# Designing a nanobody against a Lactobacillus bacteriocin immunity protein

The target is a bacteriocin immunity protein from Lactobacillus, possibly a single domain of it: MFFNKKENEAEEAFKKQLETVANDPAVKANAALSNLIEAAVKKVEKSESIRSIASNLDTQLRSNFAENELPKAVISLQLDLARYSAVGANGVVLK

The starting nanobody binder, numbered sequentially along its chain, is: QVQLQESGGGLVQAGGSLRLSCAASGNIRRIYIMGWYRQAPGKEREFVAAITRNGGTSYADSVKGRFTISRDNAKNTVYLQMNSLKPEDTAVYYCASGGGTYWGQGTQVTVSS

Modelled complex:
Amino acid sequence: MFFNKKENEAEEAFKKQLETVANDPAVKANAALSNLIEAAVKKVEKSESIRSIASNLDTQLRSNFAENELPKAVISLQLDLARYSAVGANGVVLK
Amino acid sequence: QVQLQESGGGLVQAGGSLRLSCAASGNIRRIYIMGWYRQAPGKEREFVAAITRNGGTSYADSVKGRFTISRDNAKNTVYLQMNSLKPEDTAVYYCASGGGTYWGQGTQVTVSS
């Protein structure tokens, strides 16, 4: 696939980001939140579009939680999801 | 269920400034991340900046130090202050909710050299 290398790097970075959030103690303590993050990890593993995963995860978080119910780690993730949902793999910053 | 309306675009000389506004209305209780995006003709849409209700911000590297996103929660309005504008900032600027579910119609920003 012509975009393989750059998209693979973005997928791995996004998966690692999601796994870090999933391992946050406040996230692990909330089963509904944990399930949403883990579902997104599985979508990245299936190579679903980063744009689609980001849009769907953000929508699910907004539908199920008020901002003050979400751990800081999840709010930080949602800032990045806003970028990924608009620009896809190119929004993922490699560092 | 949410309406976003941008304003403040226009024509400006390089080095100049503009302030964009995005007013949100409708069922906005769970819209807590808002952002600005831009698209120049023939190019992919590009992230510019995003802000949470609590004031956390994120910026594209290309605009850091020049653009400032802010919000007035009482007015449900998000602003983009654009300083030191360059011709490469020329684009249609869109306001959007987090997740890309709701988008404004866009406002044109044109920076002449």
């Amino acid at each position: 696939m012509f975009f393989n290398k750059k998209e693979n790097e973005a997928e791995e970075a996004f998966k690692k980001q999601l796994e870090t959030v999933a391992n946050d103690p406040a996230v692990k303590a909330n089963a509904a939140l944990s399930n949403l993050i883990e579902a997104a990890v599985k979508k990245v593993e299936k190579s679903e579009s980063i744009r689609s995963i980001a849009s769907n995860l953000d929508t699910q978080l907004r539908s199920n939680f008020a901002e003050n119910e979400l751990p800081k780690a999840v709010i930080s993730l949602q800032l990045d999801l806003a970028r990924y949902s608009a620009v896809g793999a190119n929004g993922v910053v490699l560092k | 269920q949410v309406q976003l309306q941008e304003s403040g675009g226009g024509l400006v000389q390089a080095g100049g400034s503009l302030r964009l506004s995005c007013a949100a209305s409708g069922n906005i209780r769970r819209i807590y991340i808002m952002g600005w995006y831009r698209q120049a003709p023939g190019k992919e849409r590009e992230f510019v900046a995003a802000i949470t209700r609590n004031g956390g911000t994120s910026y594209a590297d290309s605009v850091k130090g020049r653009f400032t996103i802010s919000r007035d929660n009482a007015k449900n309005t998000v602003y983009l202050q654009m300083n030191s504008l360059k011709p490469e900032d020329t684009a249609v600027y869109y306001c959007a909710s987090g997740g890309g579910t709701y988008w404004g119609q866009g406002t044109q920003v044109t920076v002449s050299s």

Every structure here is a computed model of target and binder together, and every outcome is a prediction rather than a measurement.

## CDR2 and CDR1

What happens when the binder's asparagine 54 is changed to leucine? Computed binding goes up sharply. In CDR2, Asn54 only grazes the target's Glu67, whereas Leu54 packs against Glu67 and Asn68 and hydrogen-bonds to Glu67 through its backbone. Leucine probably covers the carbon portions of these polar residues, though contacts shift elsewhere too. The mutation is carried forward.

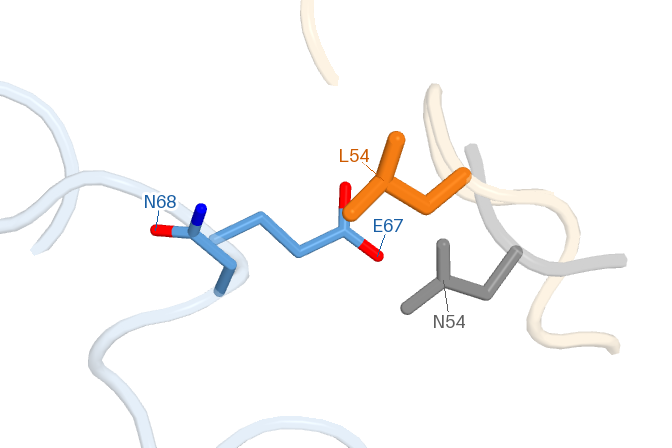
Asparagine 54 to leucine beside the target's Glu67 and Asn68, with the old side chain gray, the new one orange and target residues blue. The close-ups each come from a single predicted structure, whose polar contacts are dashed; the text follows the consensus of the predictions, so the two can differ.

How does the binder fare with leucine 54 to glycine? It scores far below the best design so far. Without a side chain, the position loses its packing on the target's Glu67 and Asn68, along with the backbone hydrogen bond. Glycine may also loosen the loop.

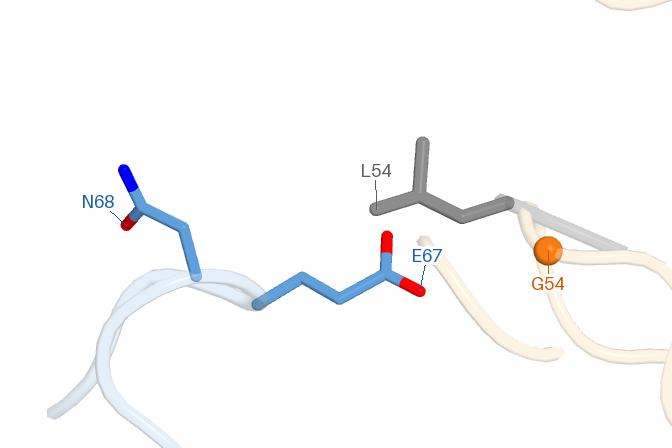
Leucine 54 to glycine, with the target's Glu67 and Asn68.

What does arginine 30 to lysine do in the binder's CDR1? Computed binding is essentially unchanged. Both side chains are long and positive, and both merely brush the target's Arg62, so little seems to depend on the choice. Arg30 stays.

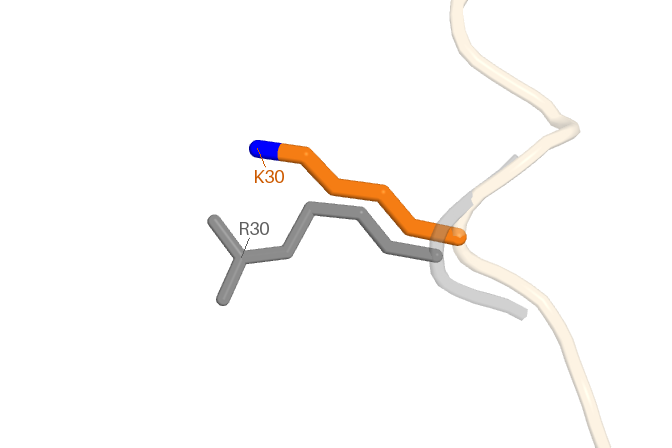
Arginine 30 to lysine, with no target residue near enough to be drawn.

What follows from threonine 52 to leucine in the binder's CDR2? The modelled interface deteriorates severely. Thr52 hydrogen-bonds to the target's Glu67 and rests against Leu79, while the variant cannot be placed with confidence. Leucine lacks the hydroxyl and takes more room, and either could be responsible.

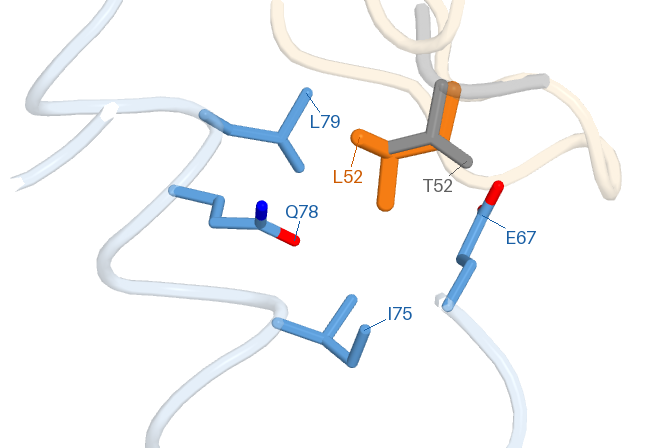
Threonine 52 to leucine among the target's Glu67, Ile75, Gln78 and Leu79.

## Across the three loops

What if one trial combines the binder's arginine 30 to serine, glycine 56 to valine, glycine 99 to serine and threonine 101 to asparagine? The set is predicted to boost binding. Ser30 gains a backbone hydrogen bond to the target's Arg62. Val56 packs on the target's Ile75 and Leu79, a greasy patch that glycine hardly reached. In CDR3, Ser99 makes only glancing contacts, and position 101 has no steady partner before or after. No single mutation can be credited, and all four are kept.

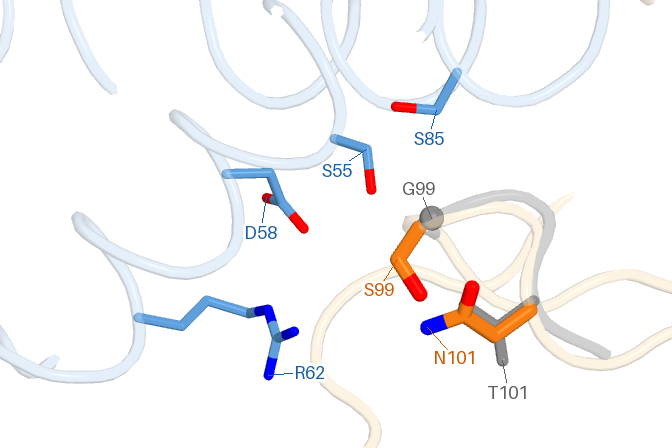
Glycine 99 to serine and threonine 101 to asparagine, with the target's Ser55, Asp58, Arg62 and Ser85.

How do the binder's isoleucine 33 to valine, leucine 54 to glycine and serine 58 to aspartate work together? The variant is expected to be a much weaker binder. Val33 keeps the target's Ala82 but loses Gln78 and Leu79. The binder's Asp58 forms a salt bridge with the target's Arg83, though close to the negative Asp80. Gly54 retains the backbone bond to the target's Glu67 without the packing, and its earlier result makes it the likeliest cause.

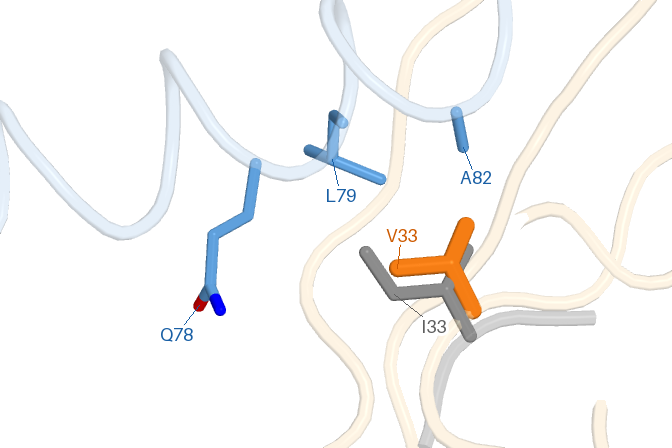
Isoleucine 33 to valine, with the target's Gln78, Leu79 and Ala82.

What is the effect of the binder's leucine 54 to aspartate? Computed binding goes down. Packing and a backbone hydrogen bond give way to a negative charge beside the target's negative Glu67, and the binder's Thr52 loses its bond to that residue. A new salt bridge from the binder's Arg53 to Glu67 may soften the loss.

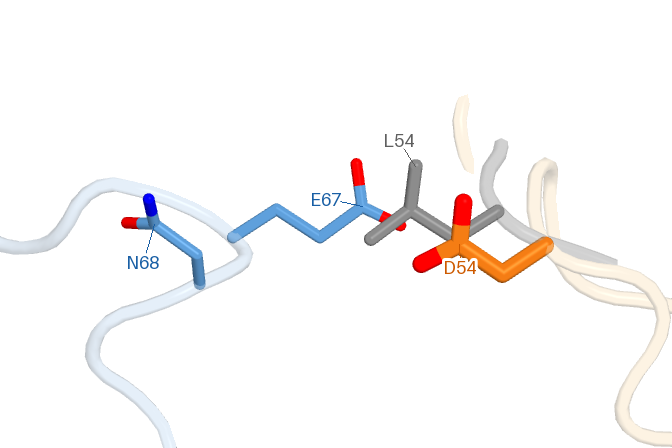
Leucine 54 to aspartate, with the target's Glu67 and Asn68.

What comes of glycine 98 to proline in the binder's CDR3? It scores level with the best design so far. The proline ring packs on the target's Ala82, Ser85 and Ala86, where glycine made little contact, and the binder's Ser99 gains a hydrogen bond to the target's Asp58. These added contacts bring no evident benefit, so Gly98 stays.

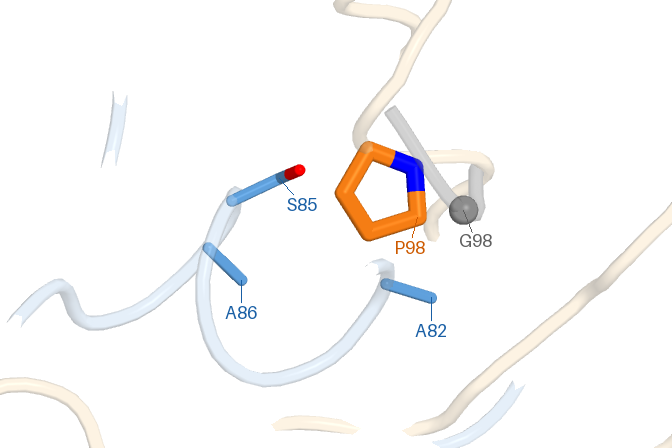
Glycine 98 to proline, with the target's Ala82, Ser85 and Ala86.

How does the binder respond to isoleucine 28 to threonine, isoleucine 33 to valine and serine 58 to aspartate? The modelled interface improves, and all three mutations are carried forward. Position 28 has no lasting contact either way, and Val33 again keeps only the target's Ala82. The binder's Asp58 trades packing on the target's Leu79 for salt bridges with Arg83 and Lys95, which may outweigh the nearby Asp80. Credit cannot be divided, but the result further implicates Gly54 in the earlier three-mutation trial.

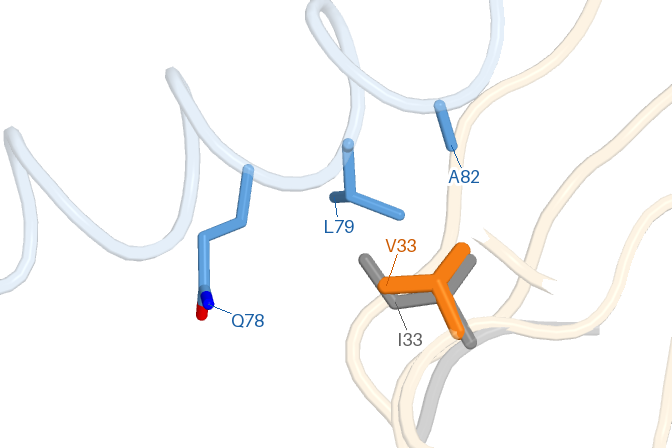
Isoleucine 33 to valine, shown against the target's Gln78, Leu79 and Ala82.

## CDR2 near the target's Glu67 and Leu79

What does the binder's leucine 54 to tryptophan bring? It is predicted to diminish binding greatly. Leucine fits against the target's Glu67 and Asn68, but tryptophan yields no reliable complex. The large, rigid ring is presumably hard to accommodate.

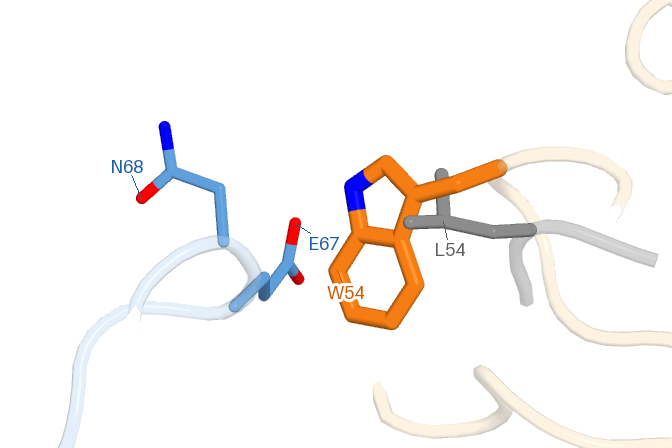
Leucine 54 to tryptophan, with the target's Glu67 and Asn68.

And the binder's leucine 54 to threonine? Computed binding drops steeply. Threonine hydrogen-bonds to the target's Glu67 but no longer packs on it or Asn68, and the binder's Tyr37 loses its bond to the backbone of the target's Ala82. A polar contact apparently cannot replace leucine's fit.

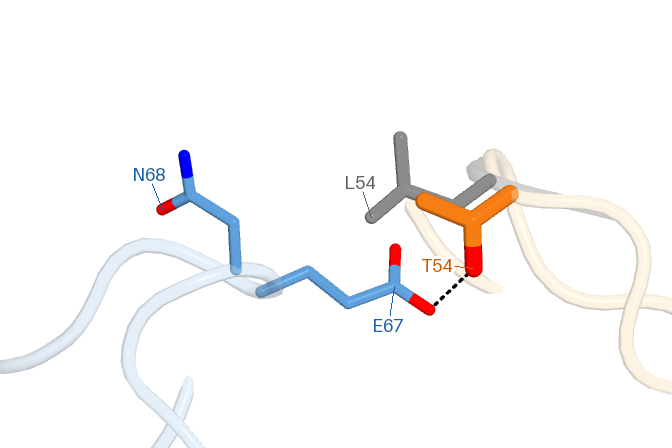
Leucine 54 to threonine, with the target's Glu67 and Asn68.

How does alanine 50 to phenylalanine in the binder's CDR2 turn out? The variant scores far below the best design so far and has no dependable binding arrangement. Ala50 only skims the target's Leu79, but that need not mean there is spare room. The ring probably crowds the interface or the binder's own residues.

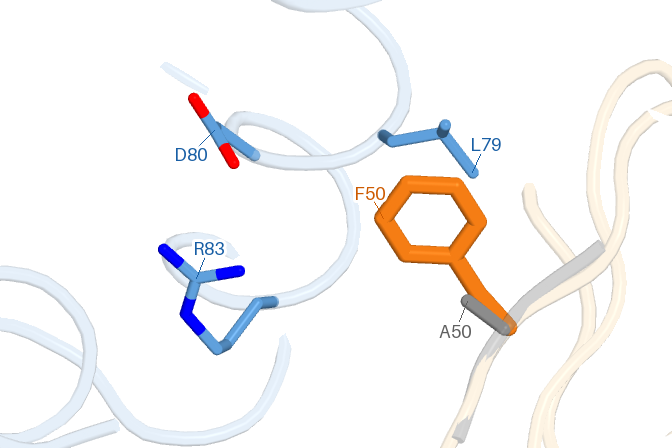
Alanine 50 to phenylalanine, laid onto the earlier design's pose, with the target's Leu79, Asp80 and Arg83.

## CDR1 and the other loops

What results from the binder's tyrosine 32 to tryptophan, leucine 54 to phenylalanine and tyrosine 59 to arginine? The modelled interface deteriorates markedly. Trp32 adds the target's Ala66 and Leu70 to tyrosine's contacts with Arg62, Glu67 and Gln78. Phe54 packs on the target's Glu67 and Ile75 but loses Asn68 and the backbone bond, while Arg59 gives up a faint touch on the target's Lys95. Replacing Leu54 is a plausible cause, though this trial does not isolate it.

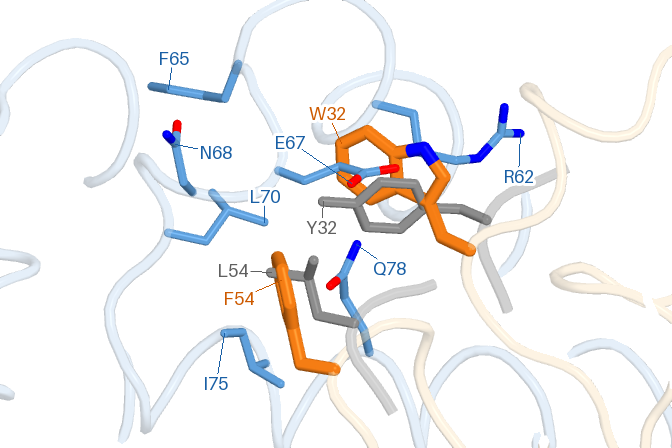
Tyrosine 32 to tryptophan and leucine 54 to phenylalanine, with target residues including Arg62, Glu67, Asn68 and Ile75.

What about the binder's tyrosine 32 to valine, arginine 53 to aspartate, valine 56 to glutamate and glycine 98 to glutamate? A far weaker binder is expected, and no trustworthy complex emerges. In the earlier pose, the new acids would sit near the target's negative Glu67, greasy Ile75 and Leu79, and negative Asp58, respectively. Each looks unfavorable, but their effects cannot be separated from one another or from Val32.

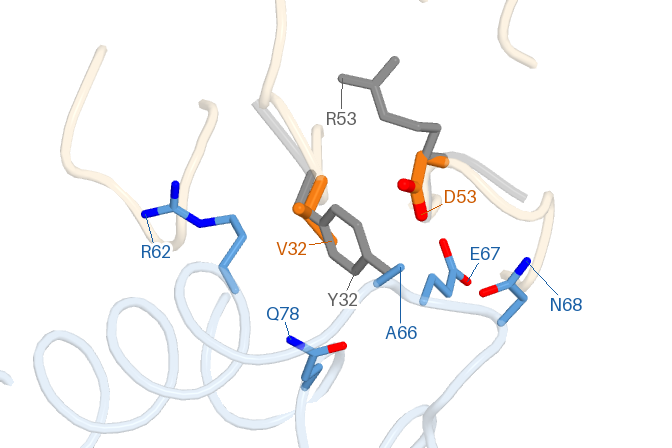
Tyrosine 32 to valine and arginine 53 to aspartate, laid onto the earlier design's pose, with target residues including Arg62, Glu67 and Gln78.

Where do the binder's arginine 53 to aspartate, leucine 54 to phenylalanine and serine 99 to alanine lead? Computed binding goes down a long way. Asp53 keeps the backbone bond to the target's Glu67 but brings like charges together, and Phe54 loses its own backbone bond and the target's Asn68. Ala99 adds packing on the target's Asp58 and a backbone bond to Ser85, so the damage more likely lies in CDR2.

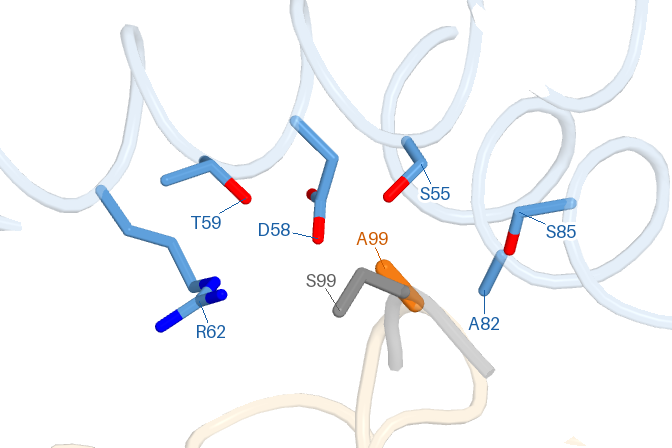
Serine 99 to alanine, with target residues including Ser55, Asp58 and Ser85.

What happens with the binder's tyrosine 32 to serine? Computed binding holds about steady. Serine still rests on the target's Arg62 but gives up Glu67 and Gln78, suggesting that the ring's contacts offer little net benefit. The mutation is not kept.

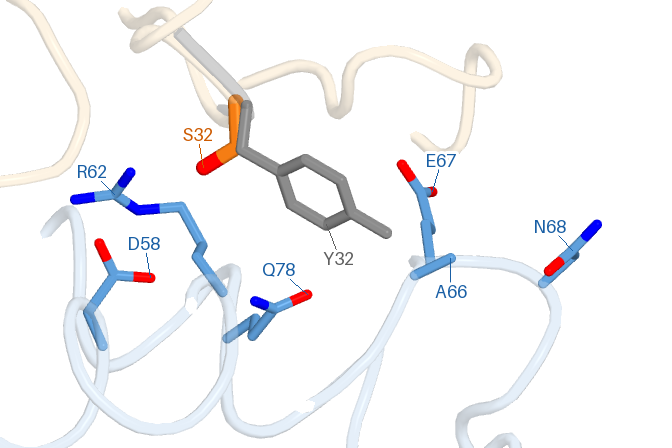
Tyrosine 32 to serine, with target residues including Arg62, Glu67 and Gln78.

And the binder's tyrosine 32 to glycine? It scores above the best design so far and is carried forward. Gly32 scarcely reaches the target's Arg62, but the binder's Val33 now packs on the target's Gln78, and Gly98 makes a backbone hydrogen bond to the target's Ser85. Since serine gives no gain, glycine's flexibility or complete lack of a side chain may let the loops settle better.

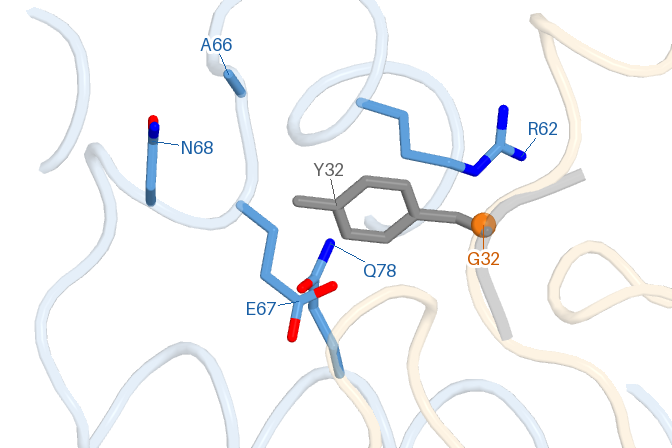
Tyrosine 32 to glycine, with target residues including Arg62, Glu67 and Gln78.

What do the binder's leucine 54 to lysine, valine 56 to methionine and glycine 98 to histidine do together? They are predicted to diminish binding substantially. Met56 spreads from the target's Ile75 onto Lys72, Ser76 and Leu79, but His98 loses the bond to the target's Ser85. Lys54 packs on the target's Glu67 without forming a salt bridge, and the binder's positions 52, 53 and 54 all lose their hydrogen bonds to it. That disruption probably matters, though no one mutation can be blamed.

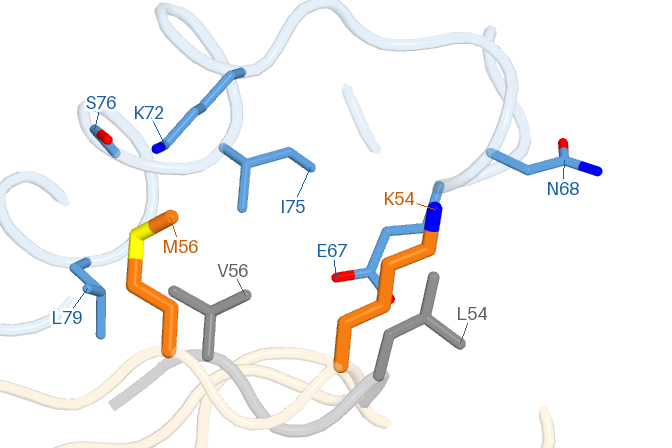
Valine 56 to methionine and leucine 54 to lysine, with target residues including Glu67, Asn68, Ile75 and Leu79.

## What this target wants from a binder

The best design overall comes from the trial of tyrosine 32 to glycine. It scores far above the start and has a confidently modelled interface.

Its sequence is: QVQLQESGGGLVQAGGSLRLSCAASGNTRSIGVMGWYRQAPGKEREFVAAITRLGVTDYADSVKGRFTISRDNAKNTVYLQMNSLKPEDTAVYYCASGSGNYWGQGTQVTVSS

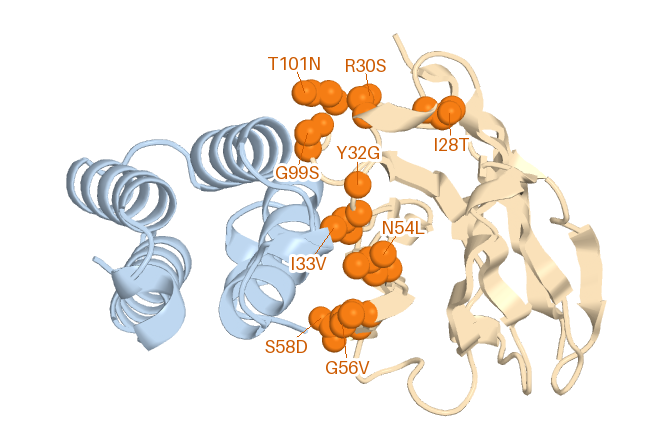
The whole final complex, with the target pale blue, the binder pale orange and side chains that differ from the start as orange spheres.

Above all, the predictions favor a CDR2 fitted around the target's Glu67. The binder's Thr52 offers a small side chain with a hydroxyl, Arg53 and Leu54 make backbone hydrogen bonds, and Leu54 adds a medium-sized nonpolar side chain against the target's Glu67 and Asn68. Every variant that replaces this leucine scores lower.

They also favor glycine at binder position 32 and a small residue at 50. Nonpolar valines at 33 and 56, facing the target's Ala82 and Ile75, an acid at 58 facing the target's Arg83, and serines at 30 and 99 belong to the best design, but are supported only in combination. The framework's Tyr37, Glu44, Phe47 and Trp103 contact the target's helix from Ala82 to Asn90, though no trial tests them.

The predictions argue against extra bulk at binder positions 50, 52 and 54, against shrinking Leu54 or making it polar, and against acids near the target's Glu67. Extra contacts alone do not reliably improve computed binding.